Residue swaps at the interface between a nanobody and a DUF2141 domain protein

The target is a DUF2141 domain-containing protein from Bacteroidota, and the binder is a nanobody of 125 residues. Both are numbered sequentially along the chains shown, so the nanobody numbers follow no antibody scheme.

Target sequence: MTSIKTTYNKNSKTLLLSFVILFFSFFSYAQESNTYNVTVTINNVKNSNGVVLLGLHNNTTFMKTKALKNVKSKIEDNKIHITFKDVKPGDYAIMAVHDENENNRMDFDSSGMPKESYGMSNNPMSYGPPQYGDAKFTVTDKDLKLNIRF

Starting binder sequence: QVQLVESGGGSVQAGGSLRLSCAASGYTSSIAKYGWFRQAPGKEREGVAALRVGSGSTYYADSVKGRFTVSLDNAKNTVYLQMNSLKPEDTALYYCAAYPLRLRAEGVAEFDDYWGQGTQVTVSA

Predicted structure:
């Protein structure tokens, strides 16, 4: 009595799985998104006390609500160097504030708190409050390096 | 919570000088910037000079650059506008403005604005 070894269609299932894996790999490559780094330097921090807070804004958030991204930089030799990572193409403005007492709060801290310094992208000089249009810059297809002055 | 009082306006002949003062009181430690503005009859209010507290950076309108100087006595919380070589075109009501900075969590910065009542400067030919 000859033993019949039934070889089920294992090659069809393996081939189908291989096609599915190839499709997923192809879709993964096609789903790659372009983001860029925005690196900020500030060379004129008043002193090295506290931190510098930086917010990346768009036209709807600037001077109104939370930034799209926030970074906090230590200060070394009255300077900062810090990067906003994973920035999509678009229009933005950066606001930087020297928080000398590291309280992250308004009108809350101890007496004798130093007056805050601020700066923004494009280093505009104006008479009134900061304006988004004056600070605006565009991320397109490469990393940016920006210098902000207090 | 900030009050501003201007003084030092008056009448002067062309070529003369005046010094305006703006005394700030109240919660002045948060003031990040002062500005001087002016408004002539029939014209819109315009910026004249600005001073950032801390860095000491200054900015001037082209029409006054080289003639006007903004300065701050931080101990007195008083900002000055020294006006030299005055012209009839400088005749206006001059205002001081102060811009306190409020820092909120998550990198949000908010500015308020406070204004004085103004002081009249009149320059006769």
């Amino acid at each position: 009595m000859t033993s019949i070894k039934t070889t089920y269609n294992k090659n069809s299932k393996t081939l189908l799985l291989s096609f599915v894996i190839l499709f997923f790999s192809f879709f993964s490559y096609a789903q790659e998104s372009n983001t860029y780094n925005v690196t900020v330097t500030i060379n004129n921090v008043k002193n090295s006390n506290g931190v510098v807070l930086l917010g990346l804004h768009n036209n709807t958030t600037f001077m109104k609500t939370k930034a799209l991204k926030n970074v906090k930089s230590k200060i070394e030799d009255n300077k900062i160097h810090i990067t906003f990572k994973d920035v999509k193409p678009g229009d933005y403005a950066i606001m930087a504030v020297h928080d000398e007492n590291e309280n992250n709060r308004m009108d809350f801290d101890s007496s004798g708190m130093p007056k805050e310094s601020y700066g923004m992208s494009n280093n505009p000089m104006s008479y009134g409050p900061p304006q988004y249009g004056d600070a605006k810059f565009t991320v397109t297809d490469k990393d940016l390096k920006l210098n902000i002055r207090f | 919570q900030v009050q501003l009082v201007e003084s030092g306006g008056g009448s002067v002949q062309a070529g003369g000088s005046l010094r305006l003062s703006c005394a700030a009181s109240g919660y002045t430690s948060s003031i990040a910037k002062y500005g001087w503005f002016r408004q002539a009859p029939g014209k819109e209010r315009e910026g004249v000079a600005a001073l950032r507290v801390g860095s000491g950076s200054t900015y001037y309108a082209d029409s006054v650059k080289g003639r006007f100087t903004v300065s701050l006595d931080n101990a007195k919380n008083t900002v000055y506008l020294q006006m030299n070589s005055l012209k009839p075109e400088d005749t206006a009501l001059y205002y001081c403005a102060a811009y306190p900075l409020r820092l909120r969590a998550e990198g949000v910065a908010e500015f308020d604005d406070y204004w004085g009542q103004g002081t009249q400067v009149t320059v006769s030919a």

All the structures here are computed, and so is every verdict on binding, which rests on a predicted score for the interface; nothing has been measured.

The site on the target mixes two surfaces. Strand residues L53, L54, M95, V97 and Y118 offer a largely nonpolar face, while the surrounding loops bring charge (K46, K66, E100) and a stretch from M125 to P130. In the starting model, the binder's K33 and Y59 meet that stretch, as does Y99. Its CDR3 leucines, L101 and L103, rest against V97, F111 touches M63, Y118 and P130, and E106 forms a salt bridge with K66. Each round below swaps binder residues in the best design so far, called the reference.

Suppose R to W at position 52 and R to V at position 102 were introduced into the binder. What would happen to its binding? R52, in CDR2, lies against the target's Y118, and its side chain hydrogen-bonds to the backbone of P124. R102, in CDR3, has no steady contact.

It would probably weaken, and by a large margin. The model gives no trustworthy placement for the variant, so its new contacts can't be read. Tryptophan lacks arginine's charge, which may matter at 52, but the two swaps came together. The reference stays as it was.

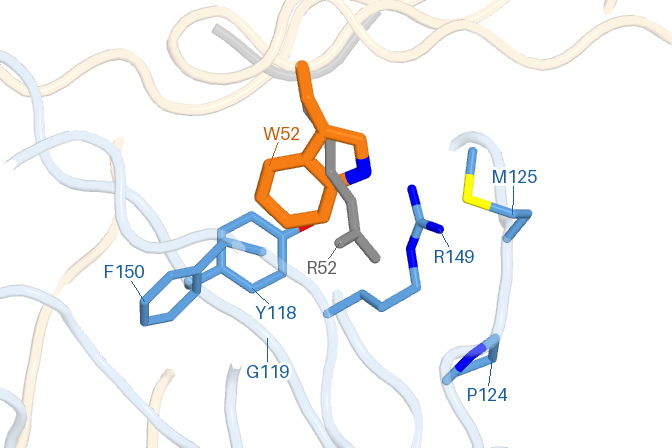
R to W at position 52, with the variant laid onto the earlier design's pose near the target's Y118, P124 and R149; the old side chain is gray, the new one orange and the target's residues blue. These views use one predicted model apiece and draw its polar contacts as dashes; the description keeps to bonds found in a majority of the models.

If G to E at position 54 and R to Y at position 102 were made, would binding to the target suffer? G54, in CDR2, only grazes the target's S117, and R102 still has no steady partner.

No, it is predicted to hold steady. E54 now touches K46 and S117 and forms a salt bridge with K46, but it also sits near E100, another negative charge. That repulsion may offset the gain. Y102 reaches F108, and the binder's L101 adds contact with Y118. With no clear advantage, the pair is not carried forward.

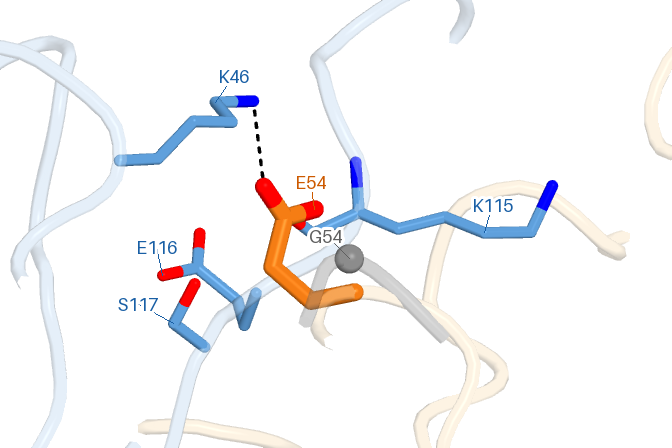
G to E at position 54, with the target's K46, K115, E116 and S117.

Do L to P at position 101 and L to T at position 103 make this binder stickier to the target? Both leucines are in CDR3, and both rest against the target's V97.

No, the prediction is much less sticky. Again the variant has no reliable modelled placement. A likely factor is the loss of nonpolar surface at 103, since threonine is smaller and more polar than leucine, though proline's effect can't be separated from it. The reference is unchanged.

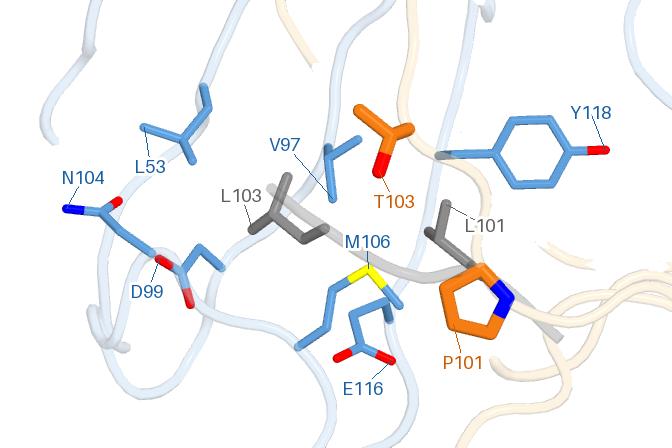
L to P at position 101 and L to T at position 103, with the variant laid onto the earlier design's pose near the target's V97, M106 and Y118.

What is the expected affinity change for the variant with L to M at position 101 and A to E at position 105? L101 touches the target's V97; A105, also in CDR3, has no steady contact.

An increase. M101 keeps V97 and adds M106 and Y118, perhaps because methionine's long, flexible side chain suits this nonpolar surface. E105 still finds no steady partner, while the binder's L103 gains contact with N104. The swaps weren't tested apart, so the credit stays shared. Both are carried forward into the new reference.

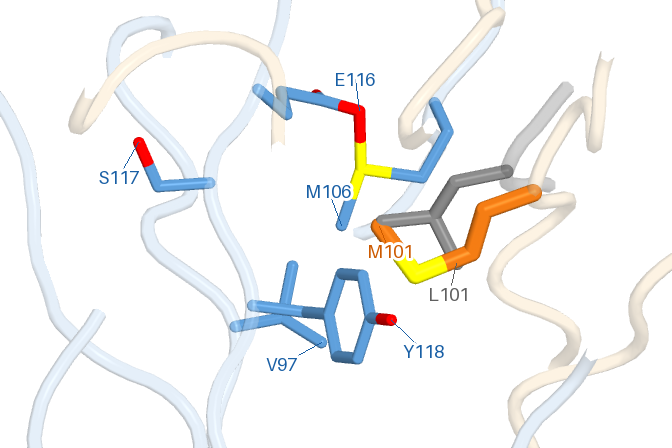
L to M at position 101, with the target's V97, M106 and Y118 among the residues drawn.

Does binding survive G to R at position 54 and D to T at position 113 intact? G54 only brushes the target's K46 and S117, and D113, late in CDR3, has no steady contact.

Yes, and it is predicted to improve. R54 lies along K46 and S117, forms a salt bridge with E100, and hydrogen-bonds through its side chain to the backbone of K115. Opposite charge at E100 is the likeliest help. T113 makes only slight contact with P129. Elsewhere, the binder's R52 gains a hydrogen bond to Y118, while S55 loses its contacts with F150. Both swaps join the reference.

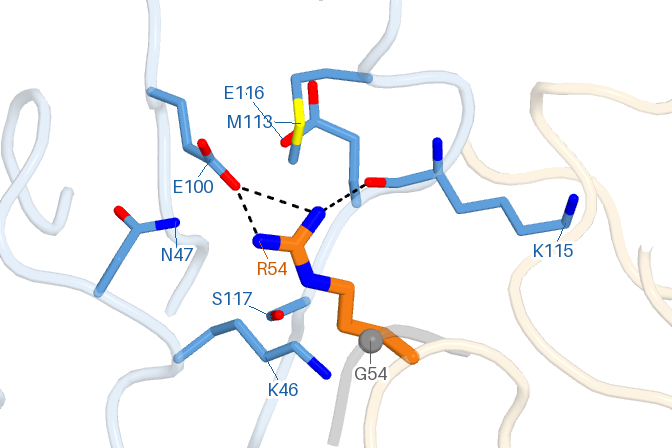
G to R at position 54, with the target's K46, E100, K115 and S117 among the residues drawn.

Following S to Q at position 30, R to P at position 102 and L to F at position 103, how does the binder compare with the running best in its binding to the target? S30, in CDR1, touches the target's F108. R102 has no steady contact, and L103 now meets V97, D99, R105 and M106.

It is predicted to bind far worse than the reference. With no dependable pose, the contacts can't say why. Proline restricts the backbone and may disturb CDR3, but any of the three could be responsible. None is kept.

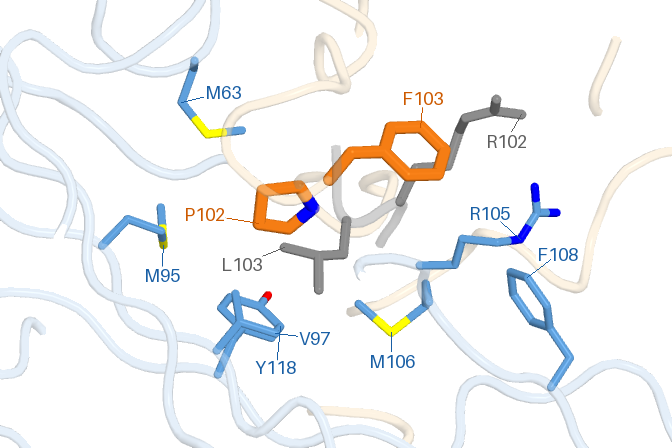
R to P at position 102 and L to F at position 103, with the target's V97, R105, M106 and F108 among the residues drawn.

Suppose S to R at position 30 and I to L at position 31 were introduced into the binder. What would happen to its binding? S30 touches the target's F108, while its CDR1 neighbor I31 has no steady contact.

It would probably weaken. R30 gives up F108 for a faint touch on M106, and L31 only skims P114. The lost contact at F108 may be part of the reason. The reference stays.

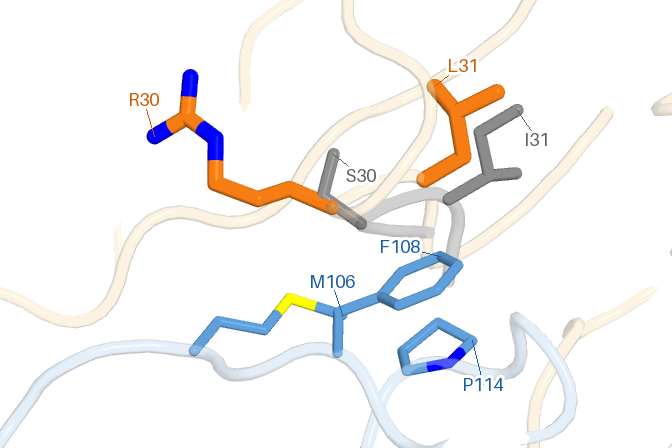
S to R at position 30 and I to L at position 31, with the target's M106, F108 and P114.

If R to W at position 52 and E to Q at position 105 were made, would binding to the target suffer? R52 now lies against the target's Y118 and hydrogen-bonds to both its side chain and its backbone. E105 only grazes N104.

Yes, binding would be expected to suffer badly. No credible placement emerges. This is the second large predicted loss with tryptophan at 52, each time with a different partner, so suspicion falls there without being proved. Arginine's charge and hydrogen bonding may be hard to replace. The reference is kept.

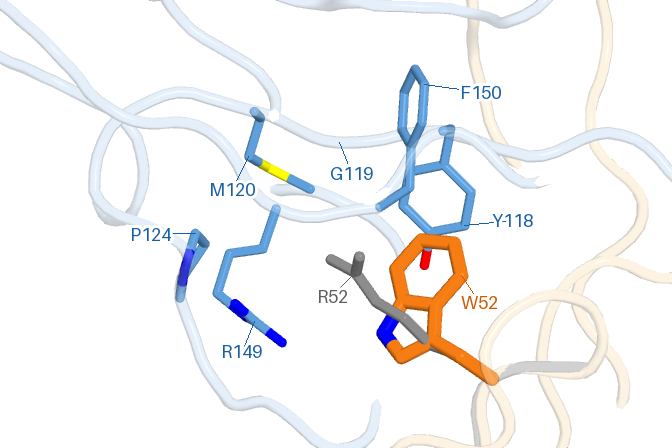
R to W at position 52, with the variant laid onto the earlier design's pose near the target's Y118, M120 and P124.

Do R to F at position 54, V to I at position 108 and F to Y at position 111 make this binder stickier to the target? R54 has its salt bridge with the target's E100 and its contacts at K46, K115 and S117. In CDR3, V108 touches T65 and K66, and F111 touches M63, Y118 and P130.

No, the prediction is far less sticky. F54 still lies against K46 and S117 and adds F150, but an uncharged ring can't pair with E100, a plausible cost. I108 keeps the valine's contacts; Y111 trades Y118 for P129. The three effects can't be separated, and none is carried forward.

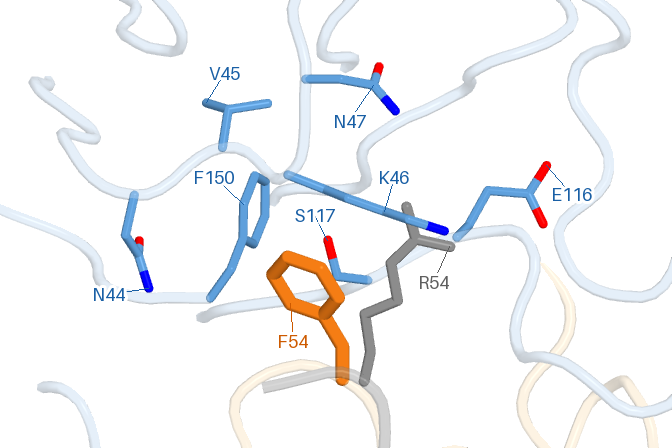
R to F at position 54, with the target's K46, S117 and F150 among the residues drawn.

What is the expected affinity change for the variant with A to N at position 109 and F to M at position 111? A109, in CDR3, touches the target's M95; F111 touches M63, Y118 and P130.

A decrease. N109 meets M63 and M95, while M111 loses M63 and gains P129. The binder's N74 and N77 pick up hydrogen bonds to K115, yet R52 loses its bond to Y118 and M101 loses M106. Polar asparagine against two methionines may be a poor match. The reference stands.

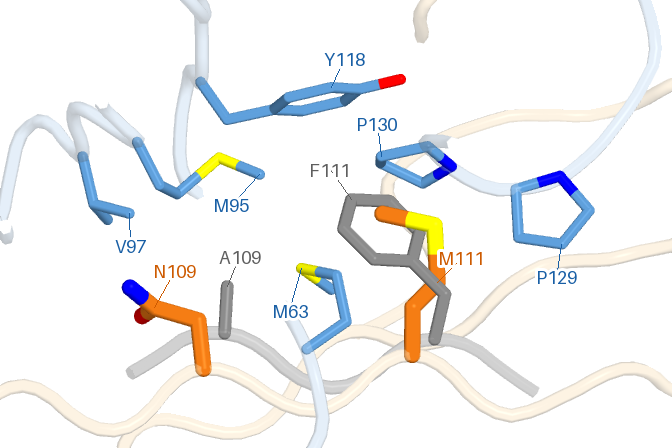
A to N at position 109 and F to M at position 111, with the target's M63, M95, Y118 and P129 among the residues drawn.

Does binding survive L to W at position 103 and V to R at position 108 intact? L103 touches the target's V97, D99, R105 and M106; V108 touches T65 and K66.

Yes, it is predicted to come through about level. W103 spreads over L53, L54, M95, A96 and V97, and R108 meets K64 and T65, with a side-chain hydrogen bond to K64's backbone. The binder's E106 and G107 gain hydrogen bonds at A67 and N70, but R52 loses its bond to Y118. Gains and losses may simply balance. The swaps are not adopted.

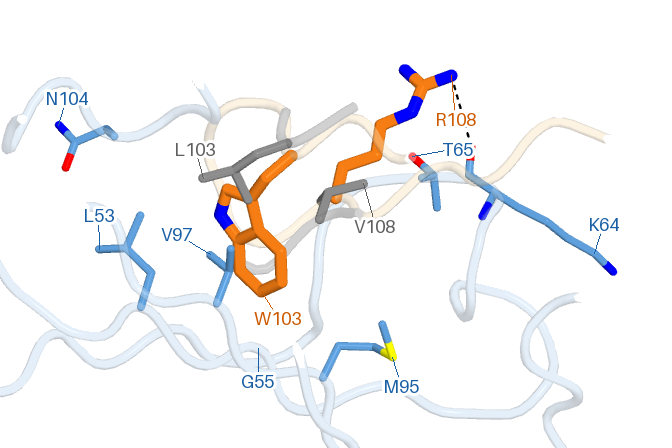
L to W at position 103 and V to R at position 108, with the target's L53, K64, T65, M95 and V97 among the residues drawn.

Following A to V at position 32, G to T at position 107 and V to P at position 108, how does the binder compare with the running best in its binding to the target? A32, in CDR1, touches the target's Y118. G107 just skims L53, G55, H57, N70 and M95, and V108 touches T65 and K66.

It is predicted to bind better than the reference. V32 adds P114 to Y118, T107 makes a hydrogen bond from its backbone to H57, and P108 now rests on L53, L54, M95 and V97. Nonpolar proline suits that nonpolar patch, a likely contribution, though the three swaps share the credit. Together they form the new reference.

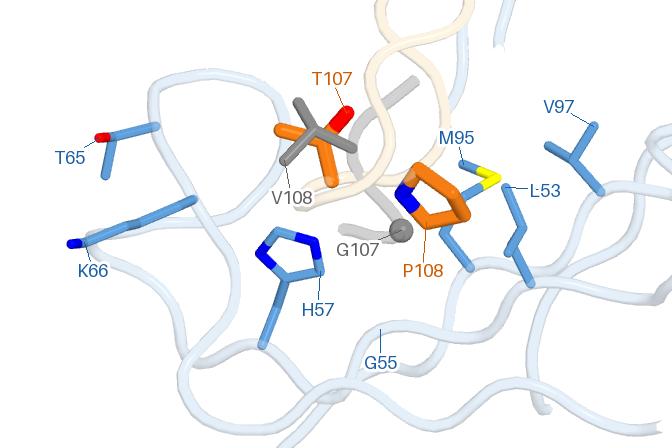
G to T at position 107 and V to P at position 108, with the target's L53, H57, T65, K66, M95 and V97 among the residues drawn.

Suppose R to G at position 54, Y to F at position 99 and M to L at position 101 were introduced into the binder. What would happen to its binding? R54 pairs with the target's E100 and hydrogen-bonds to S117 and the backbones of P114 and K115, despite sitting near the positive K46. Y99 touches Y127, G128 and P129 and hydrogen-bonds to Y127's backbone. M101 touches M106 and Y118.

It would probably weaken, and greatly. G54 only grazes K46 and S117. F99 keeps the ring contacts but loses the hydrogen bond, and L101 moves to V97. Losing arginine's charge is a likely part of the cost, but the swaps remain entangled. The reference holds.

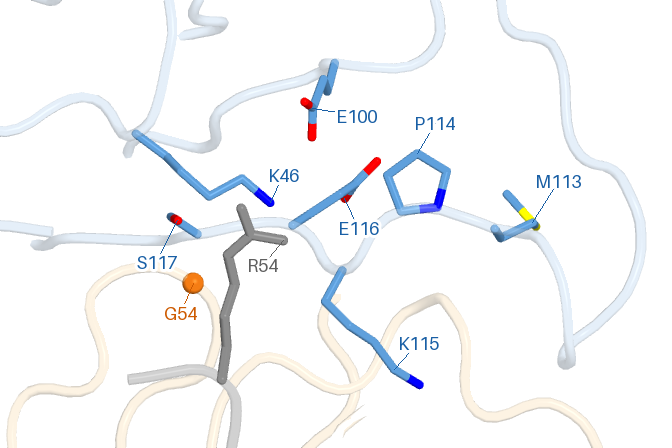
R to G at position 54, with the target's K46, E100, P114, K115 and S117 among the residues drawn.

If Y to D at position 99 and F to Y at position 111 were made, would binding to the target suffer? Y99 has the contacts just described, and F111 touches the target's M63, M95, Y118 and P130.

Yes, a severe loss is predicted, with no reliable pose to inspect. Aspartate has no aromatic ring to cover Y127 and P129, which probably hurts, though Y111 may contribute. Neither is retained.

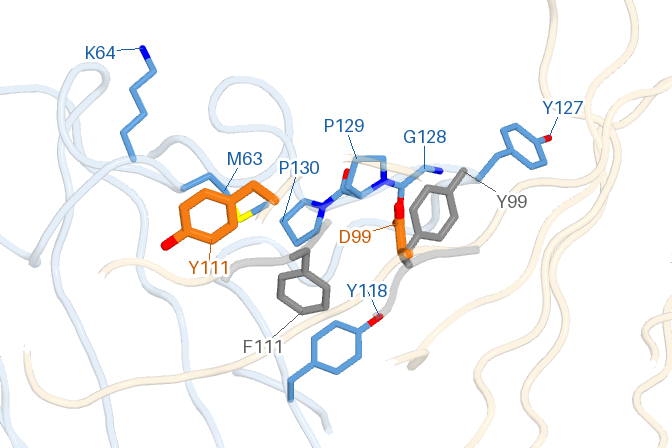
Y to D at position 99 and F to Y at position 111, with the variant laid onto the earlier design's pose near the target's M63, Y118, Y127 and P129.

Do R to H at position 54 and F to Y at position 111 make this binder stickier to the target? R54 still holds the target's E100, and F111 still touches M63, M95, Y118 and P130.

No, much less sticky by prediction. H54 touches K115, E116 and S117 and keeps a hydrogen bond to K115's backbone, but the salt bridge is gone; histidine is shorter and often uncharged. Y111 meets M63, P129 and P130. The whole pose also shifts, costing contacts from the binder's V32, K33 and E106, so the cause stays uncertain. The reference is unchanged.

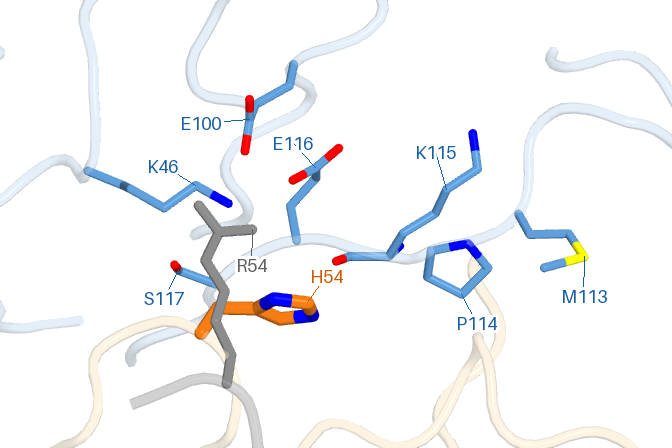
R to H at position 54, with the target's K46, E100, K115, E116 and S117 among the residues drawn.

What is the expected affinity change for the variant with P to I at position 108 and A to Y at position 109? P108 rests on the target's L53, L54, M95 and V97, and A109 touches M95.

A large decrease. I108 sits against T65 and K66 instead, and Y109 meets M95 and V97. The pose shifts, and the binder's L103 loses V97 while E106 loses K66. Tyrosine is far bulkier than alanine and may not fit, but the swaps can't be told apart. Neither is kept.

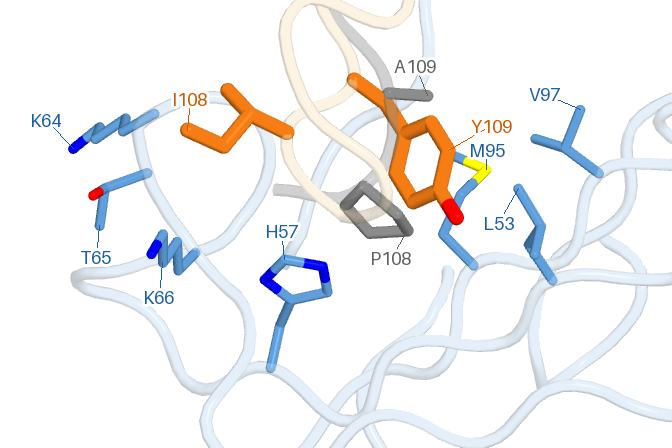
P to I at position 108 and A to Y at position 109, with the old binder laid onto the new pose near the target's L53, T65, K66, M95 and V97.

The best design overall is therefore the reference set by V32, T107 and P108, which also carries R54, M101, E105 and T113. It is predicted to bind far better than the starting design.

Final binder sequence: QVQLVESGGGSVQAGGSLRLSCAASGYTSSIVKYGWFRQAPGKEREGVAALRVRSGSTYYADSVKGRFTVSLDNAKNTVYLQMNSLKPEDTALYYCAAYPMRLREETPAEFDTYWGQGTQVTVSA

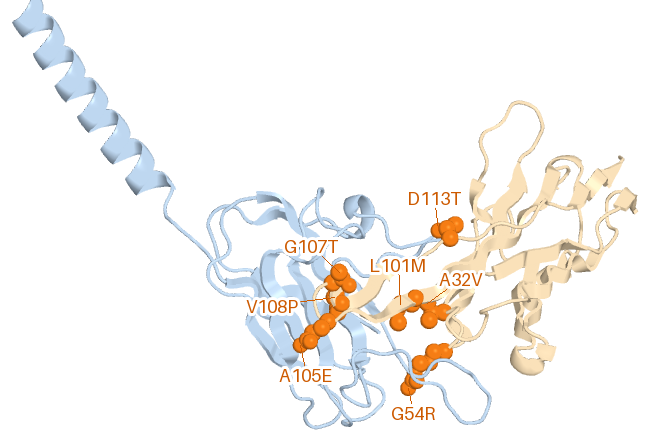
The whole final complex, with the target pale blue, the binder pale orange and the side chains that differ from the start shown as orange spheres.

What does this target want from a binder? At position 54, the predictions favor arginine, long and positive, reaching E100; glutamate was merely level, and glycine, phenylalanine and histidine all appeared in variants that fell far behind. At 52, they favor keeping arginine beside Y118 and avoiding tryptophan. At 99, they favor tyrosine, whose ring covers Y127 and P129 and whose side chain adds a hydrogen bond.

Against the strands, they favor nonpolar side chains: methionine at 101, leucine at 103 (tryptophan held level in company) and proline at 108, over L53, L54, M95 and V97. Position 109 seems to prefer small alanine to asparagine or tyrosine, and 111 phenylalanine to tyrosine or methionine. Proline at 101 or 102 is best avoided. Nearly all these lessons come from swaps made together, so each is a lean in the predictions, not an isolated effect.